A tyrosine in a loop marks one end of this site on MJ0769, an uncharacterized protein from Methanocaldococcus jannaschii. From there, a helical face of mostly nonpolar side chains, interrupted by a glutamate, runs to a proline at the other end.

Target: MIEIKISKIPRWDEINKIVKLREKDLVLLKLPKSVYEHPKMAYKLEYLKKKGIFIEVENAKRGRKRKVDDETVKKIHELIIEGYSVREIGNILGIGKSTVWDYAKDCIKELKLERFKKLVWEYREYLINKGKYSPSLQVLFLELEATVDYDLEKAKKILEDIIKHVKEF

Starting minibinder: SMSPRERMRRKMKIVRPHVRMLEKMQAIVERLEAEGSEQARREIRRIRARMRESRARIRRILASN

In silico complex, binder last:
């Protein structure tokens, strides 16, 4: 999955570059809440979603750096699900990236799987709300759900098929 | 080493979600058959092809050692 982070409203030429990267892999676009909610971004977000780009809103507020083992681990896991890198999490929590890695490494695969499932669920809800959830798409989502826990790479390929199917409408 | 019964349990953890998926796909086919349109018949053919592929995958998993 290609992950792209933006801090301001992108120009249309930048939007088109992001859409073109979708030809190579799944694309996740991360942006601040202020950009996501900006009126001038609304049409650009719809275009990106139509082209199969996943959108993730980042809440950039900083937590305190204090290490409470269980609470810190929970915060690390929550931030990984939200798509932050190990380095970003270290900066947010005021701890070294190696410490973040030590707490996250055993669960990183499960946390990435959970994040993937969240993105798939959000895309399904988007398609339902747009009236594009055809029986053919419903079948593809069912196949993805049956596959994702046992073959993540195949589940990603099924998601590619879903996105291609949506583009044809 | 893993016993035959334990091997079968692991296979069934993979197979059961696909069996449930096939049941749901069959329900979709039945709704499309009731609709009766040409588009519905085209969708039924695609869905049945996917169901056949999934059944073949289940058989291969169950037959593997």
């Amino acid at each position: 999955m290609i992950e792209i982070k933006i801090s301001k409203i992108p120009r249309w030429d930048e939007i088109n570059k992001i859409v073109k990267l979708r030809e190579k892999d799944l694309v996740l676009l991360k942006l601040p809440k202020s950009v996501y909610e900006h009126p001038k971004m609304a049409y650009k977000l719809e275009y990106l979603k139509k082209k199969g780009i996943f959108i993730e809103v980042e809440n950039a507020k900083r937590g305190r750096k204090r290490k409470v083992d269980d609470e810190t681990v929970k915060k690390i896991h929550e931030l990984i699900i939200e798509g932050y890198s190990v380095r970003e999490i270290g900066n947010i929590l005021g701890i070294g990236k190696s410490t973040v890695w030590d707490y996250a490494k055993d669960c990183i695969k499960e946390l990435k799987l959970e994040r993937f499932k969240k993105l798939v669920w959000e895309y399904r809800e988007y398609l339902i709300n747009k009236g594009k959830y055809s029986p053919s798409l419903q079948v593809l989502f069912l196949e993805l759900e049956a596959t994702v826990d046992y073959d993540l790479e195949k589940a990603k390929k099924i998601l590619e098929d879903i996105i291609k199917h949506v583009k044809e409408f | 080493s893993m016993s035959p019964r334990e091997r079968m349990r692991r296979k069934m953890k993979i197979v059961r979600p696909h069996v449930r998926m096939l049941e749901k796909m069959q329900a979709i086919v039945e709704r499309l058959e009731a609709e009766g349109s040409e588009q519905a018949r085209r969708e039924i053919r695609r869905i049945r092809a996917r169901m056949r592929e999934s059944r073949a995958r289940i058989r291969r998993i169950l037959a593997s050692n």

All structures and outcomes here were predicted, and none was measured. The binder had 65 residues, so any higher number belongs to the target. Its first helix lay along the site from Tyr150 to Pro135, while its second met Val139, Leu140 and Glu143. Each step was built on and compared with the reference, the best design up to that point.

## Step 1: Positions 21, 47 and 57

Against the reference, Met21Leu, Ile47Trp and Arg57Asp likely lost heavily on binding. Met21 had rested on the target's Leu142, Glu143 and Ala146, Ile47 on Val139, and Arg57 near Lys154. The variant could not be placed reliably, so disrupted central packing was only an inference.

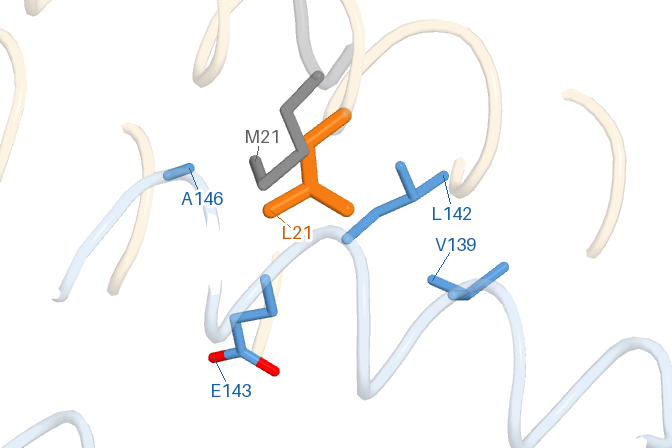
Met21Leu, with the old side chain gray, the new one orange, and target Val139, Leu142, Glu143 and Ala146 blue. These views use one predicted model apiece and draw its polar contacts as dashes; the text follows the consensus of the predictions, so the two can differ.

## Step 2: Positions 14, 17 and 32

Ile14Trp, Pro17Leu and Leu32Trp appeared severely detrimental to predicted binding. The original residues had touched the target's Tyr150, Ala146 and Pro135, respectively. Added bulk may have kept the first helix from seating, but there was no dependable complex to inspect.

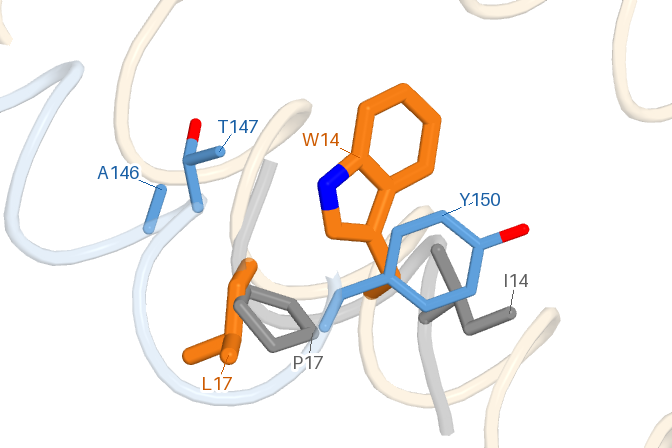
Ile14Trp and Pro17Leu beside target Ala146, Thr147 and Tyr150.

## Step 3: Positions 37, 39 and 65

The Ser37Gly, Gln39Glu and Asn65Gln variant was judged equivalent in computed binding. None of these positions engaged the target steadily, before or after. Elsewhere, the binder's Lys13 let go of Tyr150 and His18 of Ala146, without evident cost.

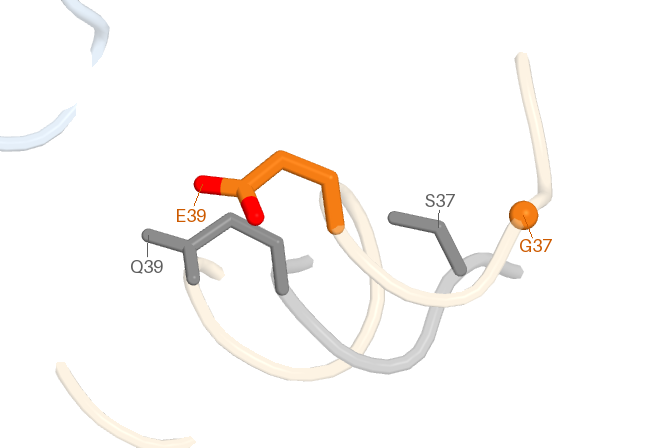
Ser37Gly and Gln39Glu, with no target residue near enough to draw.

## Step 4: Positions 13 and 24

With Lys13Ala and Lys24Ala introduced, binding was expected to stay about the same. Ala13 kept the backbone hydrogen bond to the target's Tyr150 and also leaned on that residue, while Ala24 still met Leu142. Neither lysine side chain seemed necessary. The start remained the reference.

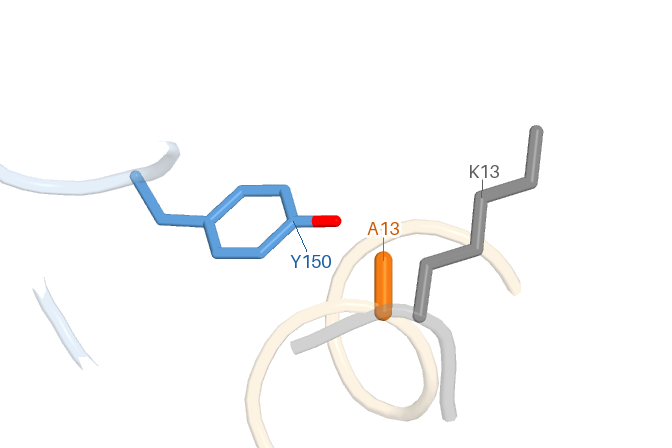
Lys13Ala beside target Tyr150.

## Step 5: Positions 13 and 46

Lys13Ala with Arg46Phe likely won on binding by a wide margin, and both were carried forward. Arg46 had only grazed the target's Ser136, whereas Phe46 settled against Ser136, Leu140 and His165, a patch suited to an aromatic ring. The binder's Glu43 also gained hydrogen bonds to Ser136, and Ile47 reached Pro135. Since Ala13 lost its Tyr150 contact and had been part of the preceding tie, phenylalanine was the probable cause, though it was never tried alone.

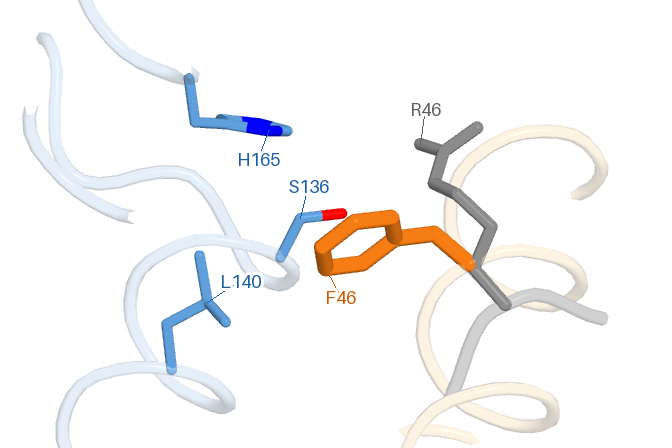
Arg46Phe with target Ser136, Leu140 and His165.

## Step 6: Positions 14 and 54

Ile14Glu and Ser54Val appeared detrimental to modelled binding and were dropped. Ile14 had lain against the target's Tyr150, a contact glutamate did not keep, while position 54 made no steady contact either way. The binder's Pro17 also left Ala146, and Met21 left Leu142. A carboxylate was plausibly a poor partner for the tyrosine ring.

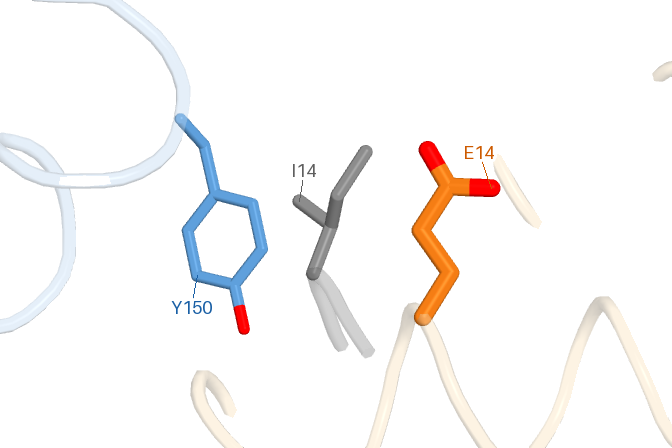
Ile14Glu beside target Tyr150.

## Step 7: Positions 9, 18 and 24

The Arg9Glu, His18Leu and Lys24Ala variant was judged slightly better in predicted binding and became the reference. His18 had touched and hydrogen-bonded to the target's Tyr150; leucine exchanged that for nonpolar contact with Ala146 and Tyr150. Ala24 drew back from Leu142, position 9 stayed off the interface, and the binder's Arg57 gained a hydrogen bond to Thr147. The small gain could not be assigned to one replacement.

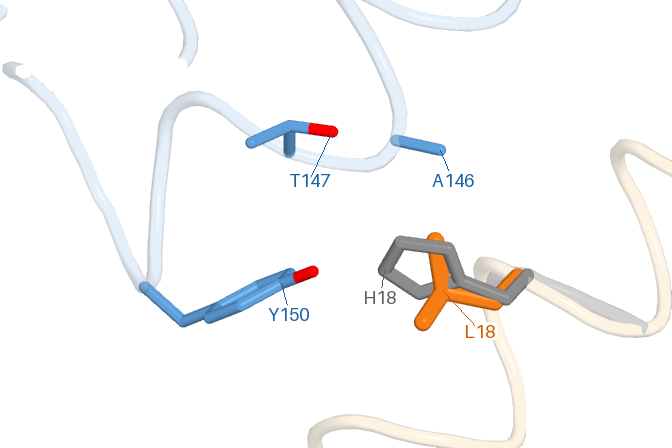
His18Leu with target Ala146, Thr147 and Tyr150.

## Step 8: Positions 23 and 29

With Glu23Arg and Val29Ile, binding was predicted to hold level, and neither was kept. Both positions lacked steady target contacts throughout. A new salt bridge from the binder's Arg57 to Glu143 and a contact from Ile61 to Tyr150 brought no net advantage.

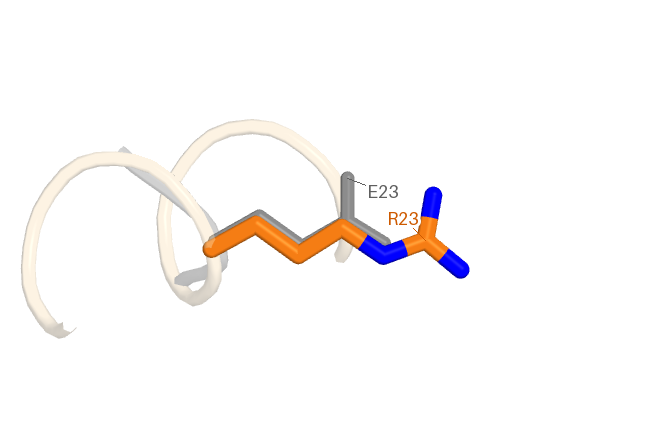
Glu23Arg, with no target residue close enough to show.

## Step 9: Positions 25, 32 and 47

Against the reference, Met25Val, Leu32Asn and Ile47Val likely lost on binding. Both valines still touched the target's Val139, but position 25 gave up Glu143 and position 47 gave up Pro135. Asn32 stayed against Pro135, now offering an amide in place of hydrocarbon. Poorer nonpolar cover of that proline was a reasonable explanation.

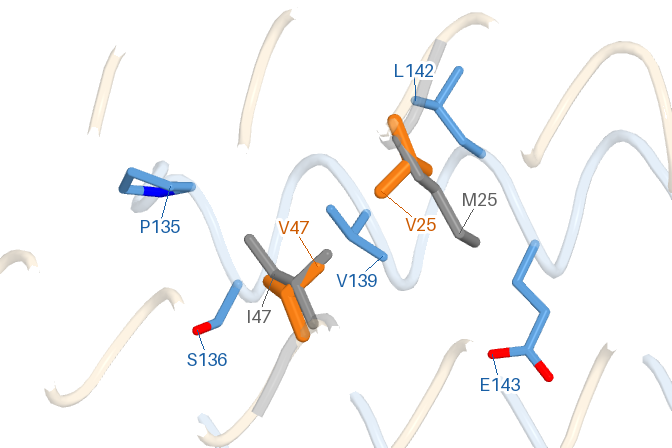
Ile47Val and Met25Val with target Pro135, Val139 and Glu143.

## Step 10: Positions 25 and 60

Met25Ala and Arg60Glu appeared slightly beneficial to computed binding, and both entered the reference. Ala25 kept the target's Val139 but released Glu143, and the binder's Ile28 gained Pro135. Position 60 had no steady partner in either form. The contacts did not clearly explain the gain, but a long side chain at 25 seemed dispensable.

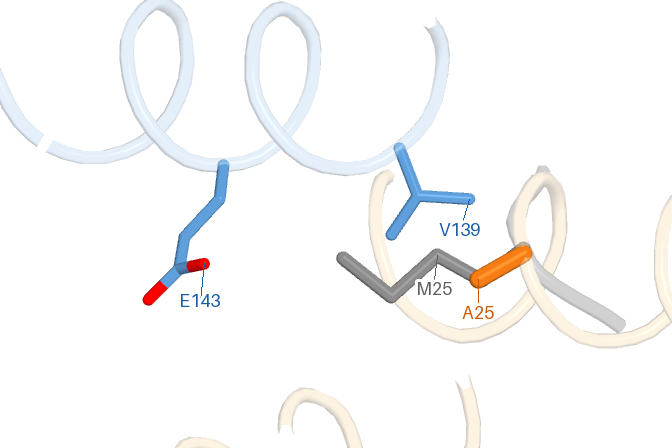
Met25Ala beside target Val139 and Glu143.

## Step 11: Positions 14, 21 and 47

The Ile14Tyr, Met21Asn and Ile47Tyr variant was judged far worse in predicted binding. The old side chains had covered the target's Tyr150, the Leu142 to Ala146 stretch and the Pro135 to Val139 stretch. No trustworthy arrangement emerged, perhaps because three nonpolar contact points were disturbed at once.

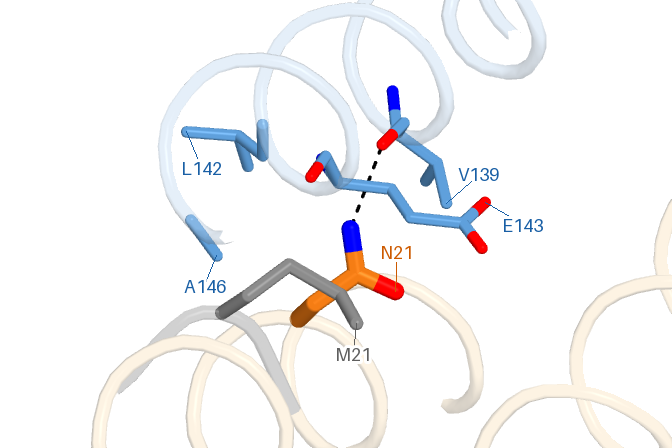
Met21Asn with target Val139, Leu142, Glu143 and Ala146.

## Step 12: Positions 21 and 47

With Met21Phe and Ile47Gln introduced, binding was expected to weaken sharply. The binder's placement was again uncertain, so new contacts could not be read. A polar glutamine may have ill suited Ile47's seat on the target's Pro135, Ser136 and Val139. As in steps 1 and 11, however, Met21 changed too, and the effects could not be separated.

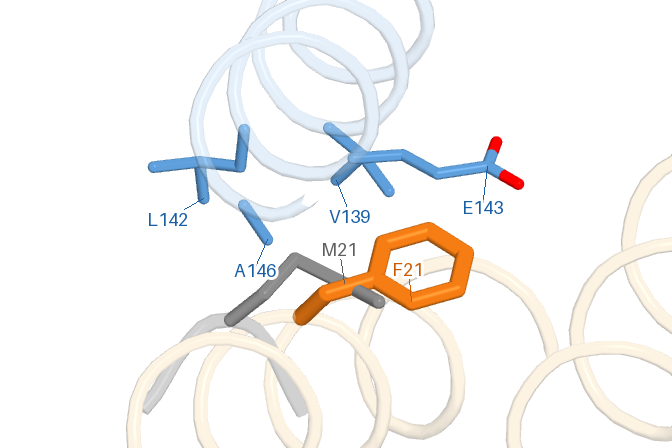
Met21Phe with target Val139, Leu142, Glu143 and Ala146.

## Step 13: Positions 43 and 50

Glu43Tyr with Arg50Met likely lost badly on binding. Glu43 had hydrogen-bonded to the backbone and side chain of the target's Ser136, and Arg50 had formed salt bridges with Glu143 and Asp161. Tyr43 lay against Ser134 and Pro135, and Met50 against Val139, Leu140 and Glu143, but those polar bonds were gone. Packing apparently could not substitute for them.

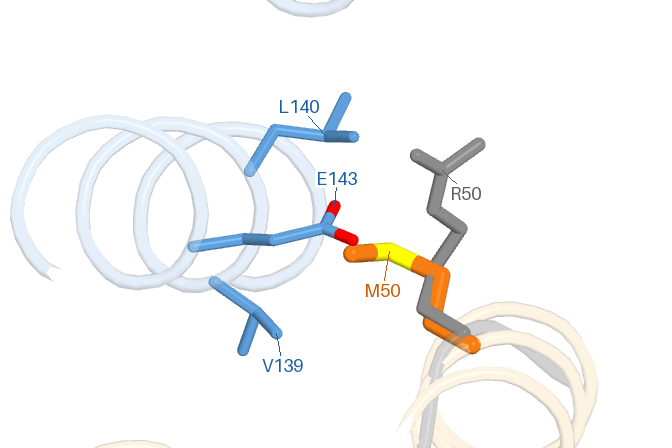
Arg50Met with target Val139, Leu140 and Glu143, the old binder superimposed on the new pose.

## Step 14: Positions 13 and 17

Ala13Trp and Pro17Phe appeared detrimental to predicted binding. Where alanine had made no steady contact, tryptophan merely brushed the target's Asp149 and Tyr150, and Phe17 met Ala146 just as proline had. The large rings added little, although the contacts left the loss itself unexplained.

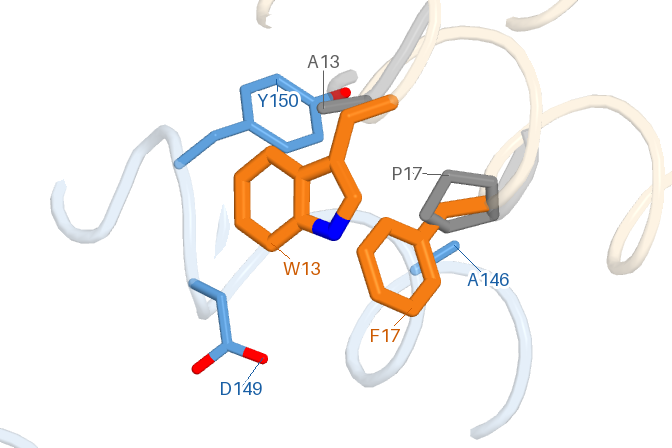
Pro17Phe and Ala13Trp beside target Ala146, Asp149 and Tyr150.

## Step 15: Positions 43 and 53

The Glu43Asp and Glu53Met variant was judged equivalent in modelled binding, so the reference stood. The shorter Asp43 kept the target's Pro135 and the Ser136 side-chain hydrogen bond but lost the backbone one. Met53 removed a negative charge near Glu143 and found no partner. Either both changes were minor or they offset each other.

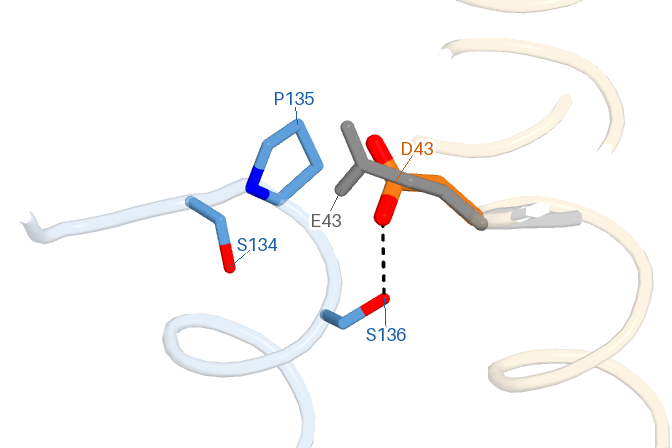
Glu43Asp with target Ser134, Pro135 and Ser136.

## Step 16: Positions 21, 32 and 43

With Met21Tyr, Leu32Met and Glu43Asn, binding was expected to stay about the same, and none was kept. Tyr21 retained methionine's target partners and added Val139, Met32 still met Pro135, and Asn43 kept the side-chain hydrogen bond to Ser136. Position 21 could therefore hold a ring, which shifted suspicion in step 12 toward Ile47Gln.

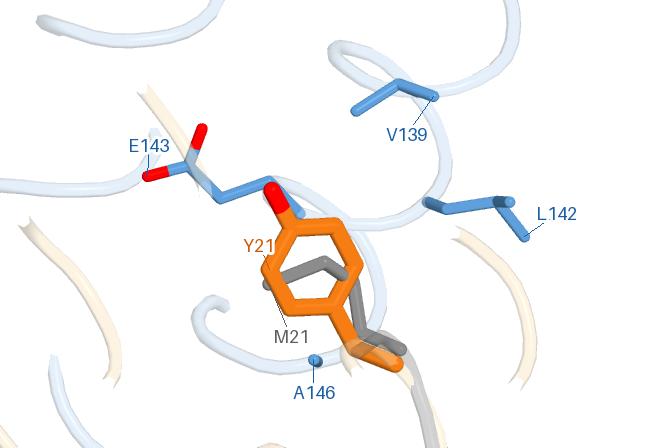
Met21Tyr with target Val139, Leu142, Glu143 and Ala146.

## Step 17: Positions 42 and 57

Against the reference, Arg42Val and Arg57Asp likely tied on binding and were left behind. Arg57 had hydrogen-bonded to the target's Thr147 and rested against Lys154; aspartate formed a salt bridge with that lysine instead, seemingly an even trade. Position 42 stayed out of contact. Arg57Asp thus looked an unlikely culprit in step 1.

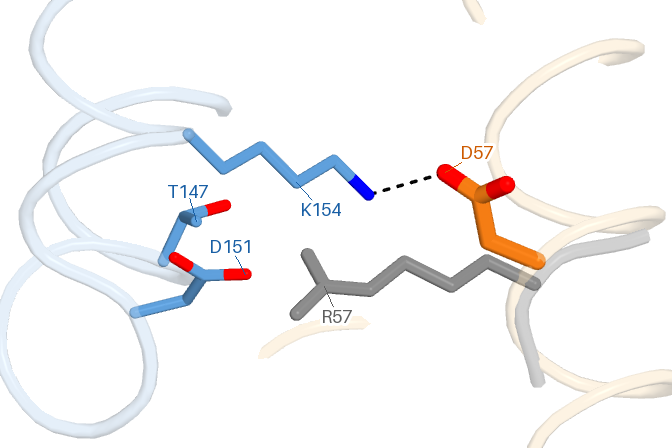
Arg57Asp with target Thr147, Asp151 and Lys154.

## Step 18: Positions 43, 54 and 64

Glu43Asp, Ser54Val and Ser64Ala appeared inconsequential for predicted binding and were not retained. Asp43 again bonded to the side chain of the target's Ser136 but not its backbone. Val54 leaned on Glu143, which serine had only skimmed, and position 64 remained free. Tolerance of Val54 here suggested that Ile14Glu had caused the loss in step 6.

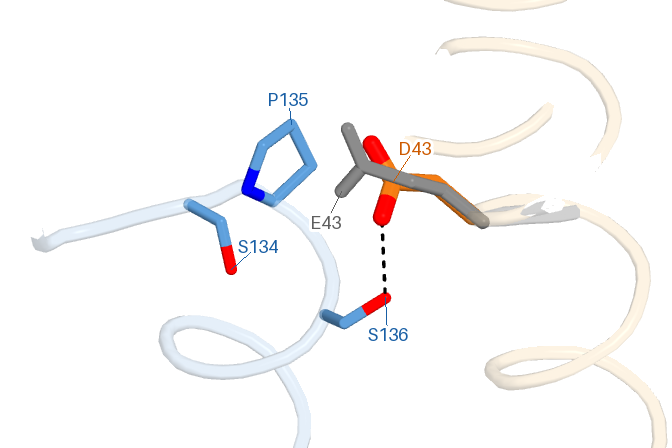
Glu43Asp beside target Ser134, Pro135 and Ser136.

## What the target wants

The best design was that of step 10, with predicted binding far better than the start. It carried Arg9Glu, Lys13Ala, His18Leu, Lys24Ala, Met25Ala, Arg46Phe and Arg60Glu.

Final minibinder: SMSPRERMERKMAIVRPLVRMLEAAQAIVERLEAEGSEQARREIRFIRARMRESRARIREILASN

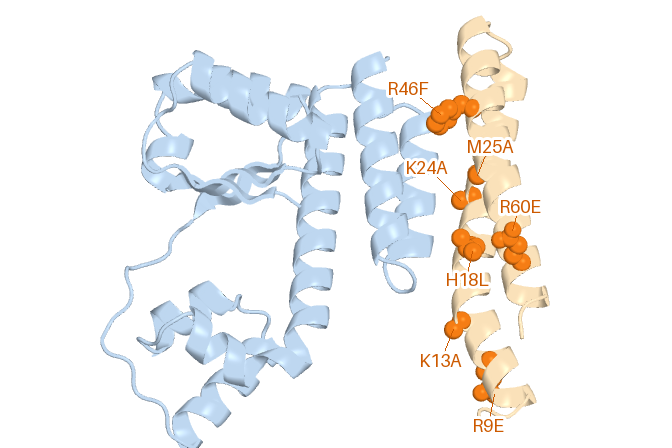
The final complex, with the target pale blue, the binder pale orange, and side chains that differ from the start as orange spheres.

On the binder's second helix, the predictions favored phenylalanine at 46 against the target's Ser136, Leu140 and His165, and isoleucine at 47 over Pro135 and Val139. Beside this nonpolar pair, they favored arginine at 50 for Glu143 and Asp161, and a hydrogen-bonding partner for Ser136 at 43, where glutamate, aspartate and asparagine all served.

On the first helix, they favored a nonpolar stripe: Ile14 on the target's Tyr150, Pro17 on Ala146, methionine or tyrosine at 21 across Leu142 to Ala146, and Ile28 with leucine or methionine at 32 around Pro135. Alanine sufficed at 25, and position 57 accepted either charge.

The predictions disfavored variants that put a charge at 14, added bulk around 13 to 17, replaced Ile47, or removed the polar bonds at 43 and 50 together. Because every replacement came with others, these preferences remained inferences from combinations.